Antibody Fv design against a DUF2750 domain-containing protein

A loop tryptophan marked the binding site on this DUF2750 domain-containing protein, where a patch of hydrophobic side chains lay among several acidic ones. All structures and binding effects described here came from computational prediction, and none was measured in a laboratory.

Target sequence: MTSKEIQGVFAADKSKQYEYFIKKVADFEEVWSLKDDEGWATLGLEDREYFPVWPTREMAQLCAEEEWASYYPESIELEEFLTEWLSGLQEDNIRVTVMWHSGEGIDPDWERLKADIENELEKY

Starting Fv: VH: QVQLVQSGAEVKKPGASVKVSCKASGYTGKGYSIHWVRQAPGQGLEWIGKIYTMIGNTHFNQKFEDRATLTVDRSTSTVYMELSSLRSEDTAVYYCAKTDDGYMAYWGQGTTVTVSS VL: DIQMTQSPSSLSASVGDRVTITCRTSGNIDDDLAWYQQKPGKAPKLLIYNADNLADAVPSRFSGSGSGTDYTLTISSLQPEDFATYYCQHNNQRSSTFGGGTKVEIK

Predicted complex (target, then binder):
Amino acid sequence: MTSKEIQGVFAADKSKQYEYFIKKVADFEEVWSLKDDEGWATLGLEDREYFPVWPTREMAQLCAEEEWASYYPESIELEEFLTEWLSGLQEDNIRVTVMWHSGEGIDPDWERLKADIENELEKY
Amino acid sequence: QVQLVQSGAEVKKPGASVKVSCKASGYTGKGYSIHWVRQAPGQGLEWIGKIYTMIGNTHFNQKFEDRATLTVDRSTSTVYMELSSLRSEDTAVYYCAKTDDGYMAYWGQGTTVTVSS
Amino acid sequence: DIQMTQSPSSLSASVGDRVTITCRTSGNIDDDLAWYQQKPGKAPKLLIYNADNLADAVPSRFSGSGSGTDYTLTISSLQPEDFATYYCQHNNQRSSTFGGGTKVEIK
Repeated sequence: MTSKEIQGVFAADKSKQYEYFIKKVADFEEVWSLKDDEGWATLGLEDREYFPVWPTREMAQLCAEEEWASYYPESIELEEFLTEWLSGLQEDNIRVTVMWHSGEGIDPDWERLKADIENELEKY
Repeated sequence: QVQLVQSGAEVKKPGASVKVSCKASGYTGKGYSIHWVRQAPGQGLEWIGKIYTMIGNTHFNQKFEDRATLTVDRSTSTVYMELSSLRSEDTAVYYCAKTDDGYMAYWGQGTTVTVSS
Repeated sequence: DIQMTQSPSSLSASVGDRVTITCRTSGNIDDDLAWYQQKPGKAPKLLIYNADNLADAVPSRFSGSGSGTDYTLTISSLQPEDFATYYCQHNNQRSSTFGGGTKVEIK
């Protein structure tokens, strides 16, 4: 993806950004986040902890700034994300934030996120 | 069926470090939290910190933040707690505990750490 | 950080007695509270979670109640195996706090 394409996606409204994420992860069968040598990136908002996800390496890389400047993109296989990660994150009450950029993201609960991806996978 | 087995007792001198292991078995999921709790002789329970084993992220009681380190070896389902710059008041039994639905449902047998000169 | 105050710190009771232990918090914890039992030389055992839910294999004589900042563990008819120290505990995403404990002794 080019920087212009990435900026265009992030400029869309939140529902379109979410739809873009769902379609891309279903198509590419992978989910991207950020990690370093010690663990994966998280962010805290009020009393909640969030795990950030993006549909592409380039979008995750764009968000590797400030406290995440030393982090690098790493992918999770979609089947593993759906069958292992979402349940593990739910067990620890870590929400998922989708398309996090400039202090905002889309924050579905674990079951909604799983269902939306699985529904997209079934359209074929 | 979930079991947590900790490493054996340790005797240390002041200023040293100790590393205690906690091996989990009987759990089939990949994501869980391990908490560390200690209890000095005749005292109550004191929370040290926790690790989210799936993501490696940690949180600590402020009292221990500069001296405690938690790590995980996912291939062996083993979590490690290291406490550095030991002093006599660190003498305690150290427990690991696994959460179920956010509460410490499963506990290791405890590891006695004695710090003496 | 939430402070947890248990009372009493100790009590003496006889088999068959009704025992009540309280835990007061410095702020509303929205029922995110657990109770643990610990016997000498043993690891703690979870009794109650989410203020009033009985953990697996825990006898029905144990019950939890309360809300907001005031919580109670009740043993309806004390048994010989119930002589132990009891702890309340609250956790949030970043931390966990135990109460000071209540030692239940044989009278």

Numbering is sequential along each chain. Binder residues are labelled HC (heavy chain) or LC (light chain), and unlabelled residues belong to the target.

In the starting model, HC Met54 and HC Ile55 of CDR-H2 covered Trp40, Phe51, Trp85 and Gly88. HC Tyr52 and HC His59 hydrogen-bonded to Glu49, HC Asn57 to Thr42, and HC Ser33 of CDR-H1 to Asp92. CDR-H3 lay beside Glu91, and CDR-L3 beside Glu49.

The first step, HC His59Lys/Asp100Phe, was expected to weaken binding. The phenylalanine replaced a like-charge approach to Glu91 with packing, but the lysine, despite its complementary charge, lost the histidine's hydrogen bond to Glu49. HC Asn57 also let go of Thr42. The starting design remained the current lead.

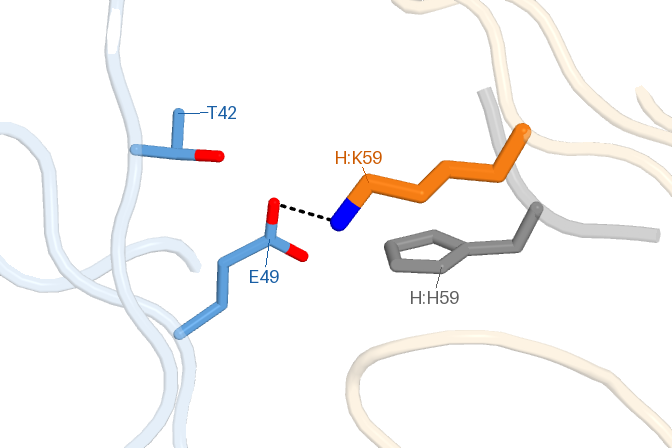
HC His59Lys near Thr42 and Glu49, with the old side chain gray, the new one orange and target residues blue. Throughout, dashed lines are the polar contacts of just the one model drawn; the description keeps to bonds found in a majority of the models.

Computed against the current lead, HC Gly31Asp/Ile55Tyr/Gly56Trp with LC Arg94Ile was strongly negative for binding. No reliable pose emerged. HC Ile55 had paired its backbone with that of Trp40, and two large aromatics in this loop may have crowded the pairing.

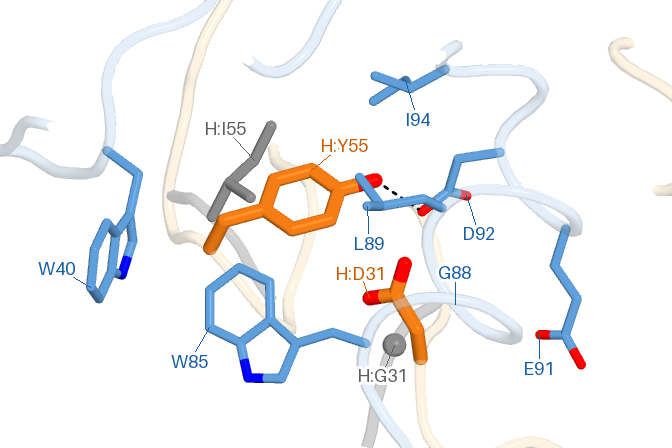
HC Ile55Tyr/Gly31Asp with target residues including Trp40, Trp85 and Glu91.

When HC Tyr32Phe/Met54Leu and LC Arg94Phe were introduced, the modelled complex was tighter. The leucine kept Trp85 and Gly88 and added Leu89 on the target's helical surface. LC Phe94 traded a hydrogen bond to the Glu46 backbone for packing against Gly44, Asp47 and Glu49, while HC residue 32 still only grazed Asp92. Broader packing plausibly explained the gain, and this variant became the current lead.

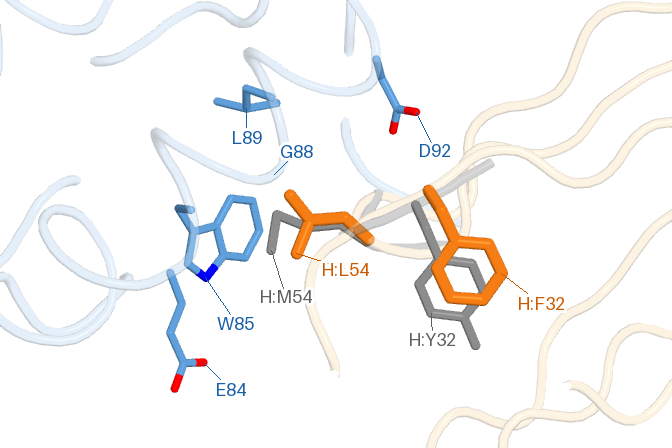
HC Met54Leu/Tyr32Phe beside Trp85, Gly88, Leu89 and Asp92.

Predicted affinity for HC Gly29Ser/Asp100Glu/Asp101Asn with LC Gln93Asn was an improvement over the current lead. The glutamine had bonded to Glu49, target Asn93 and the Asp92 backbone, whereas the shorter asparagine bonded to the backbones of all three. The new HC residues made only glancing contact, although the like-charge approach to Glu91 disappeared. HC Asn57 exchanged a bond to Glu49 for one to the Trp40 backbone. Any of these changes could have helped, and all four substitutions were carried forward.

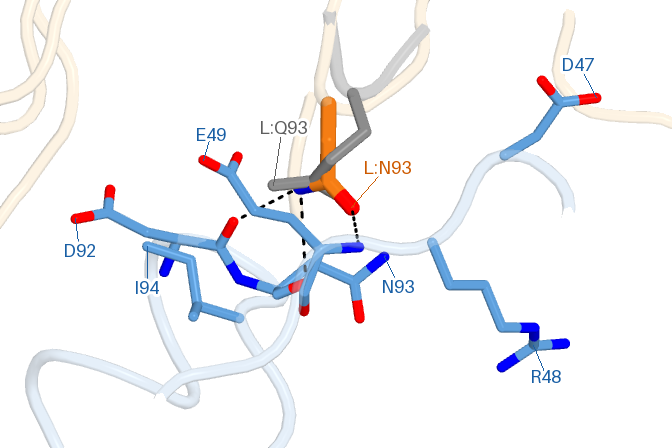
LC Gln93Asn among target Glu49, Asp92 and Asn93.

HC Phe32Ile/Ser33Gly with LC Phe94Tyr was expected to weaken binding greatly. The tyrosine preserved the ring's packing and added a bond to the Gly44 backbone. Glycine, however, removed the hydroxyl that had bonded to Asp92, and HC Tyr52 lost its bond to Glu49. These polar losses seemed the likelier cause.

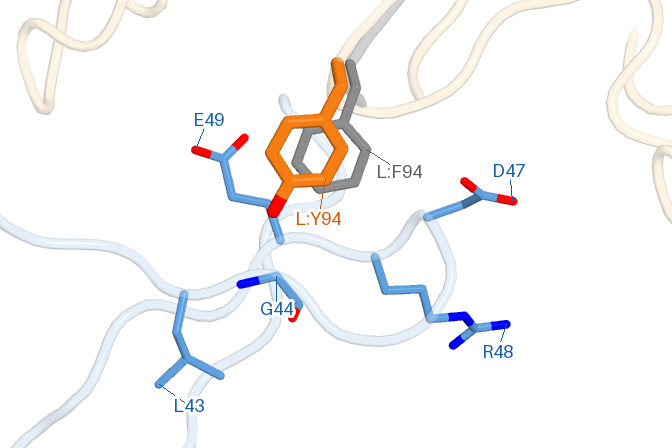
LC Phe94Tyr beside Gly44, Asp47, Arg48 and Glu49.

Set against the current lead, HC Tyr52Glu/Leu54Lys with LC Asn93Asp was computed to be negative for binding. HC Lys54 formed salt bridges with Glu80 and Glu84, but HC Lys30 lost its own to the same pair. LC Asp93 paired with Arg48 while giving up the backbones of Asp92 and target Asn93. HC Glu52 put a negative charge beside Glu49, where tyrosine had made a hydrogen bond, probably adding repulsion.

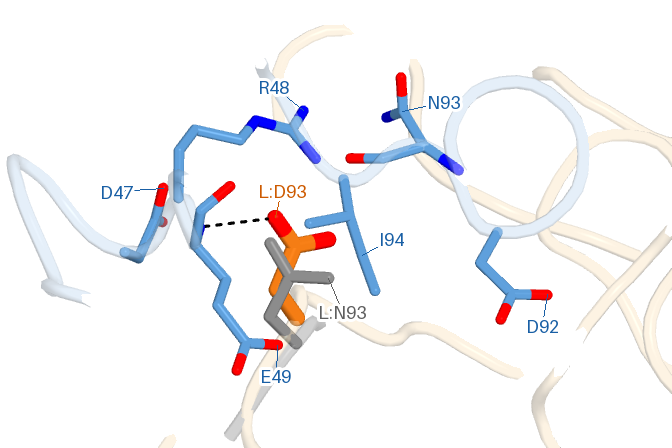
LC Asn93Asp with target residues including Asp47, Arg48 and Glu49.

With HC Gly31Tyr/Tyr52Met/Glu100Arg introduced, the predicted complex was much weaker. HC Tyr31 reached Glu80 and Glu84 as HC Lys30 lost them, and the arginine hardly engaged Glu91. Methionine only brushed Glu49, Asp92 and Ile94, suggesting that a flexible nonpolar chain could not replace the ring and hydroxyl of HC Tyr52.

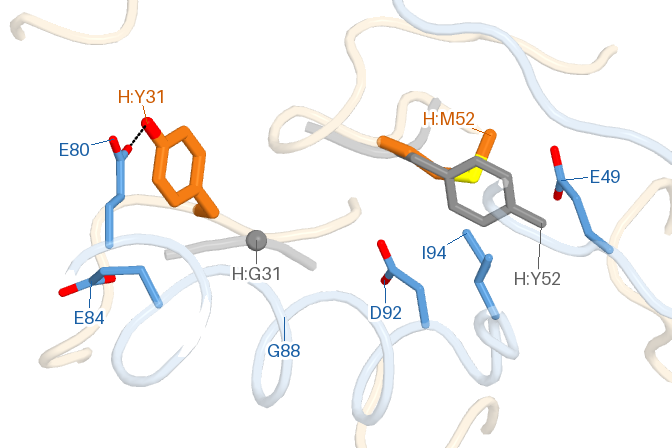
HC Tyr52Met/Gly31Tyr with Glu49, Glu80, Glu84 and Asp92.

Computed affinity for HC Lys30Arg/Phe32His/Ser33Arg with LC Phe94His showed a steep decline from the current lead. The Fv could not be placed with confidence, so its new contacts were unknown. Arginine may have been too long for the space where HC Ser33 had met Asp92.

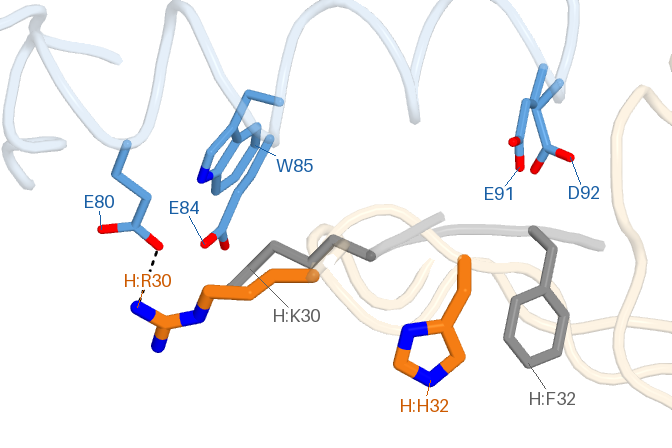
HC Lys30Arg/Phe32His with Glu80, Glu84, Glu91 and Asp92.

The next step, HC Gly31Arg/Ser33Arg, was expected to weaken binding sharply. Again there was no dependable pose. Both original residues were small and lay next to the helical surface carrying Asp92, so bulk probably outweighed any attraction between arginine and the nearby acids.

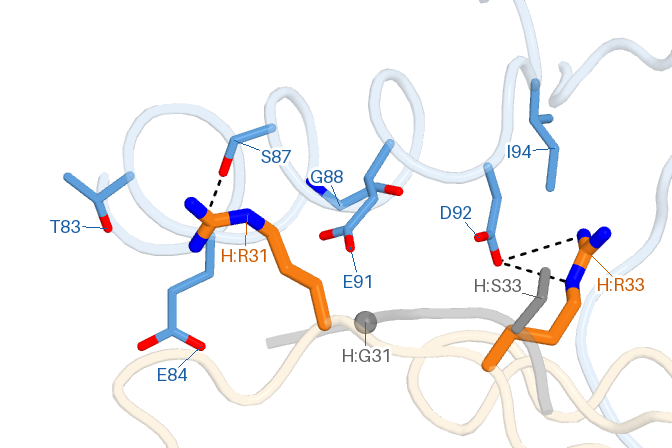
HC Gly31Arg/Ser33Arg with Glu84, Gly88, Glu91 and Asp92.

Compared with the current lead, HC Gly31Lys/Tyr52Phe/Ile55Leu/Asn57Glu gave a strongly negative computed outcome. The pose was too uncertain to interpret. On chemical grounds, phenylalanine lacked the hydroxyl that had bonded to Glu49, and glutamate lacked the amide through which HC Asn57 had held Thr42 and the Trp40 backbone.

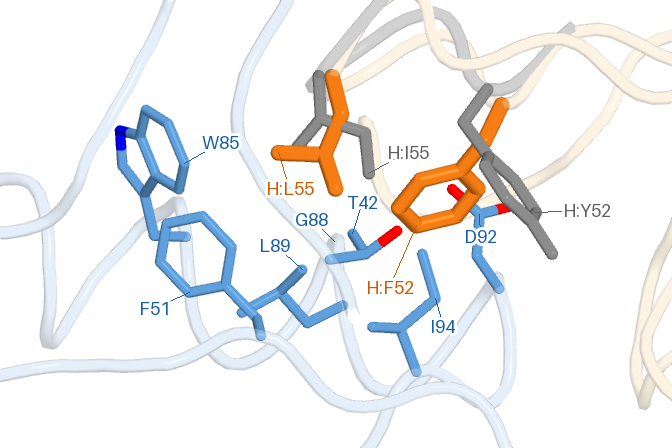
HC Ile55Leu/Tyr52Phe, with the variant laid onto the earlier design's pose, near Phe51, Trp85, Asp92 and Ile94.

When HC Ser33Thr/Thr53Phe was introduced, the predicted complex was tighter. Threonine kept both of serine's hydrogen bonds to Asp92, and HC residue 53 made no lasting target contact before or after. LC Asn93 gained bonds to Glu49 and target Asn93, while HC Lys30 lost its salt bridges. Contacts at the substituted positions did not explain the gain. This variant became the current lead.

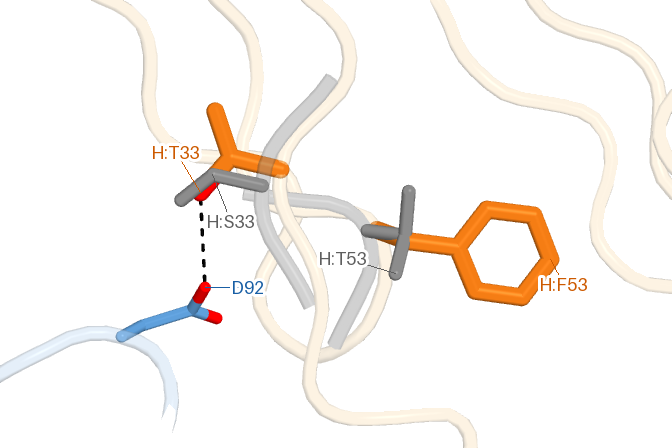
HC Ser33Thr/Thr53Phe with Asp92.

Predicted affinity for HC Thr33Asp/Tyr52Arg/Ile55Leu fell far below that of the current lead. The arginine formed a salt bridge with Glu49, and the leucine extended its packing to Phe51 and Leu89. However, aspartate replaced two bonds to Asp92 with a like-charge approach, HC His59 lost Glu49, and HC Asn57 lost Thr42. The losses apparently dominated.

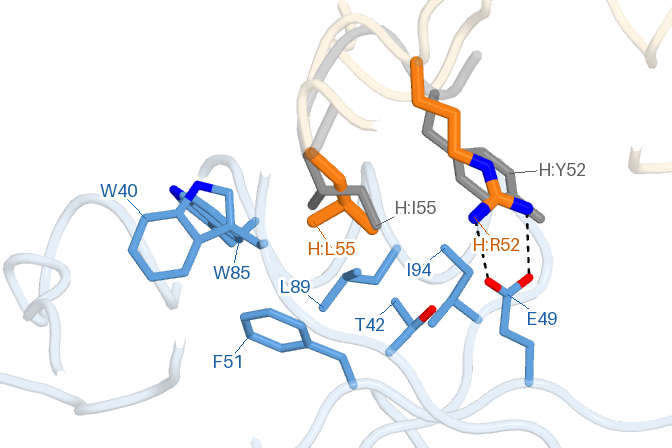
HC Ile55Leu/Tyr52Arg among Trp40, Glu49, Phe51 and Trp85.

HC Gly31Ala/Ile55Phe/Asn101Lys was expected to weaken binding greatly. Alanine rested against Gly88, and lysine retained the backbone bond to Glu91. Phenylalanine reached Leu89 and Ile94 but lost the backbone pairing with Trp40, while HC Thr33 and HC Asn57 each lost a hydrogen bond. The added bulk may have pushed the loops out of register.

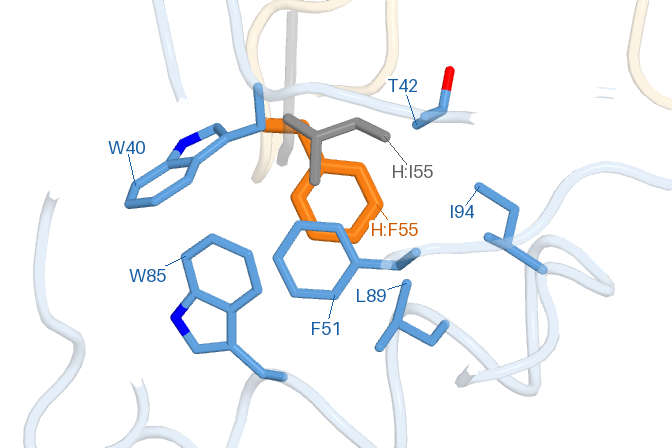
HC Ile55Phe among Trp40, Trp85, Leu89 and Ile94.

Computed against the current lead, HC Phe32Ile/Gly56Tyr/Thr99Phe with LC Asn93Ile was negative for binding. A backbone bond to Asp92 shifted from HC Thr33 to HC Ile32, and neither new aromatic found substantial contact. LC Ile93 lay against Asp47 and Glu49 but could not reproduce the asparagine's hydrogen bonds, a likely contributor to the decline.

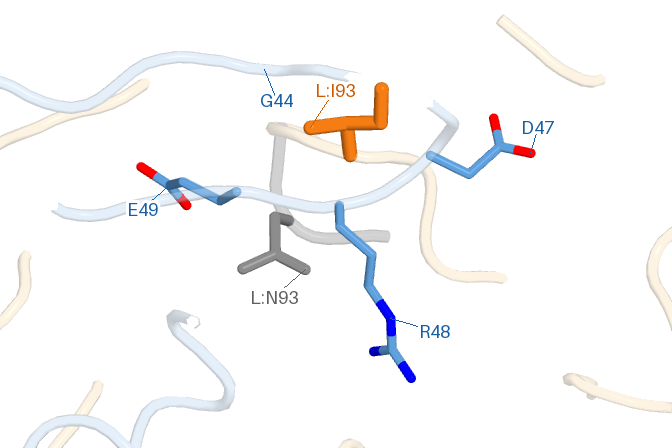
LC Asn93Ile, with the old binder laid onto the new pose, near Gly44, Asp47, Arg48 and Glu49.

The best design overall combined HC Gly29Ser/Tyr32Phe/Ser33Thr/Thr53Phe/Met54Leu/Asp100Glu/Asp101Asn with LC Gln93Asn/Arg94Phe. It was predicted to bind far better than the starting Fv, with a confidently modelled interface.

Final Fv: VH: QVQLVQSGAEVKKPGASVKVSCKASGYTSKGFTIHWVRQAPGQGLEWIGKIYFLIGNTHFNQKFEDRATLTVDRSTSTVYMELSSLRSEDTAVYYCAKTENGYMAYWGQGTTVTVSS VL: DIQMTQSPSSLSASVGDRVTITCRTSGNIDDDLAWYQQKPGKAPKLLIYNADNLADAVPSRFSGSGSGTDYTLTISSLQPEDFATYYCQHNNNFSSTFGGGTKVEIK

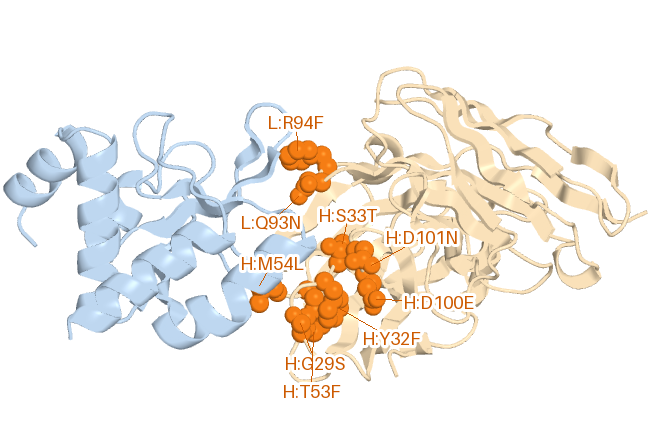
The final complex, with the target pale blue, the binder pale orange and side chains that differ from the start as orange spheres.

The predictions favored aliphatic side chains over the hydrophobic patch: HC Leu54 against Trp85 and Gly88, and HC Ile55 with its backbone paired to Trp40. Around these they favored neutral hydrogen-bonding groups, namely a small hydroxyl residue at HC position 33 for Asp92, HC Tyr52 and HC His59 for Glu49, HC Asn57 for Thr42, and a short amide at LC position 93 linking Glu49, Asp92 and target Asn93. LC Phe94 supplied aromatic packing on Gly44 and Asp47 through Glu49.

The predictions disfavored variants that enlarged HC Gly31 or HC Gly56, replaced HC Tyr52 or HC Ile55, removed the hydroxyl at HC position 33, or set an acid against Glu49 or Asp92. New salt bridges did not rescue variants that had lost hydrogen bonds. Since every step combined substitutions, these preferences at individual positions remained inferences.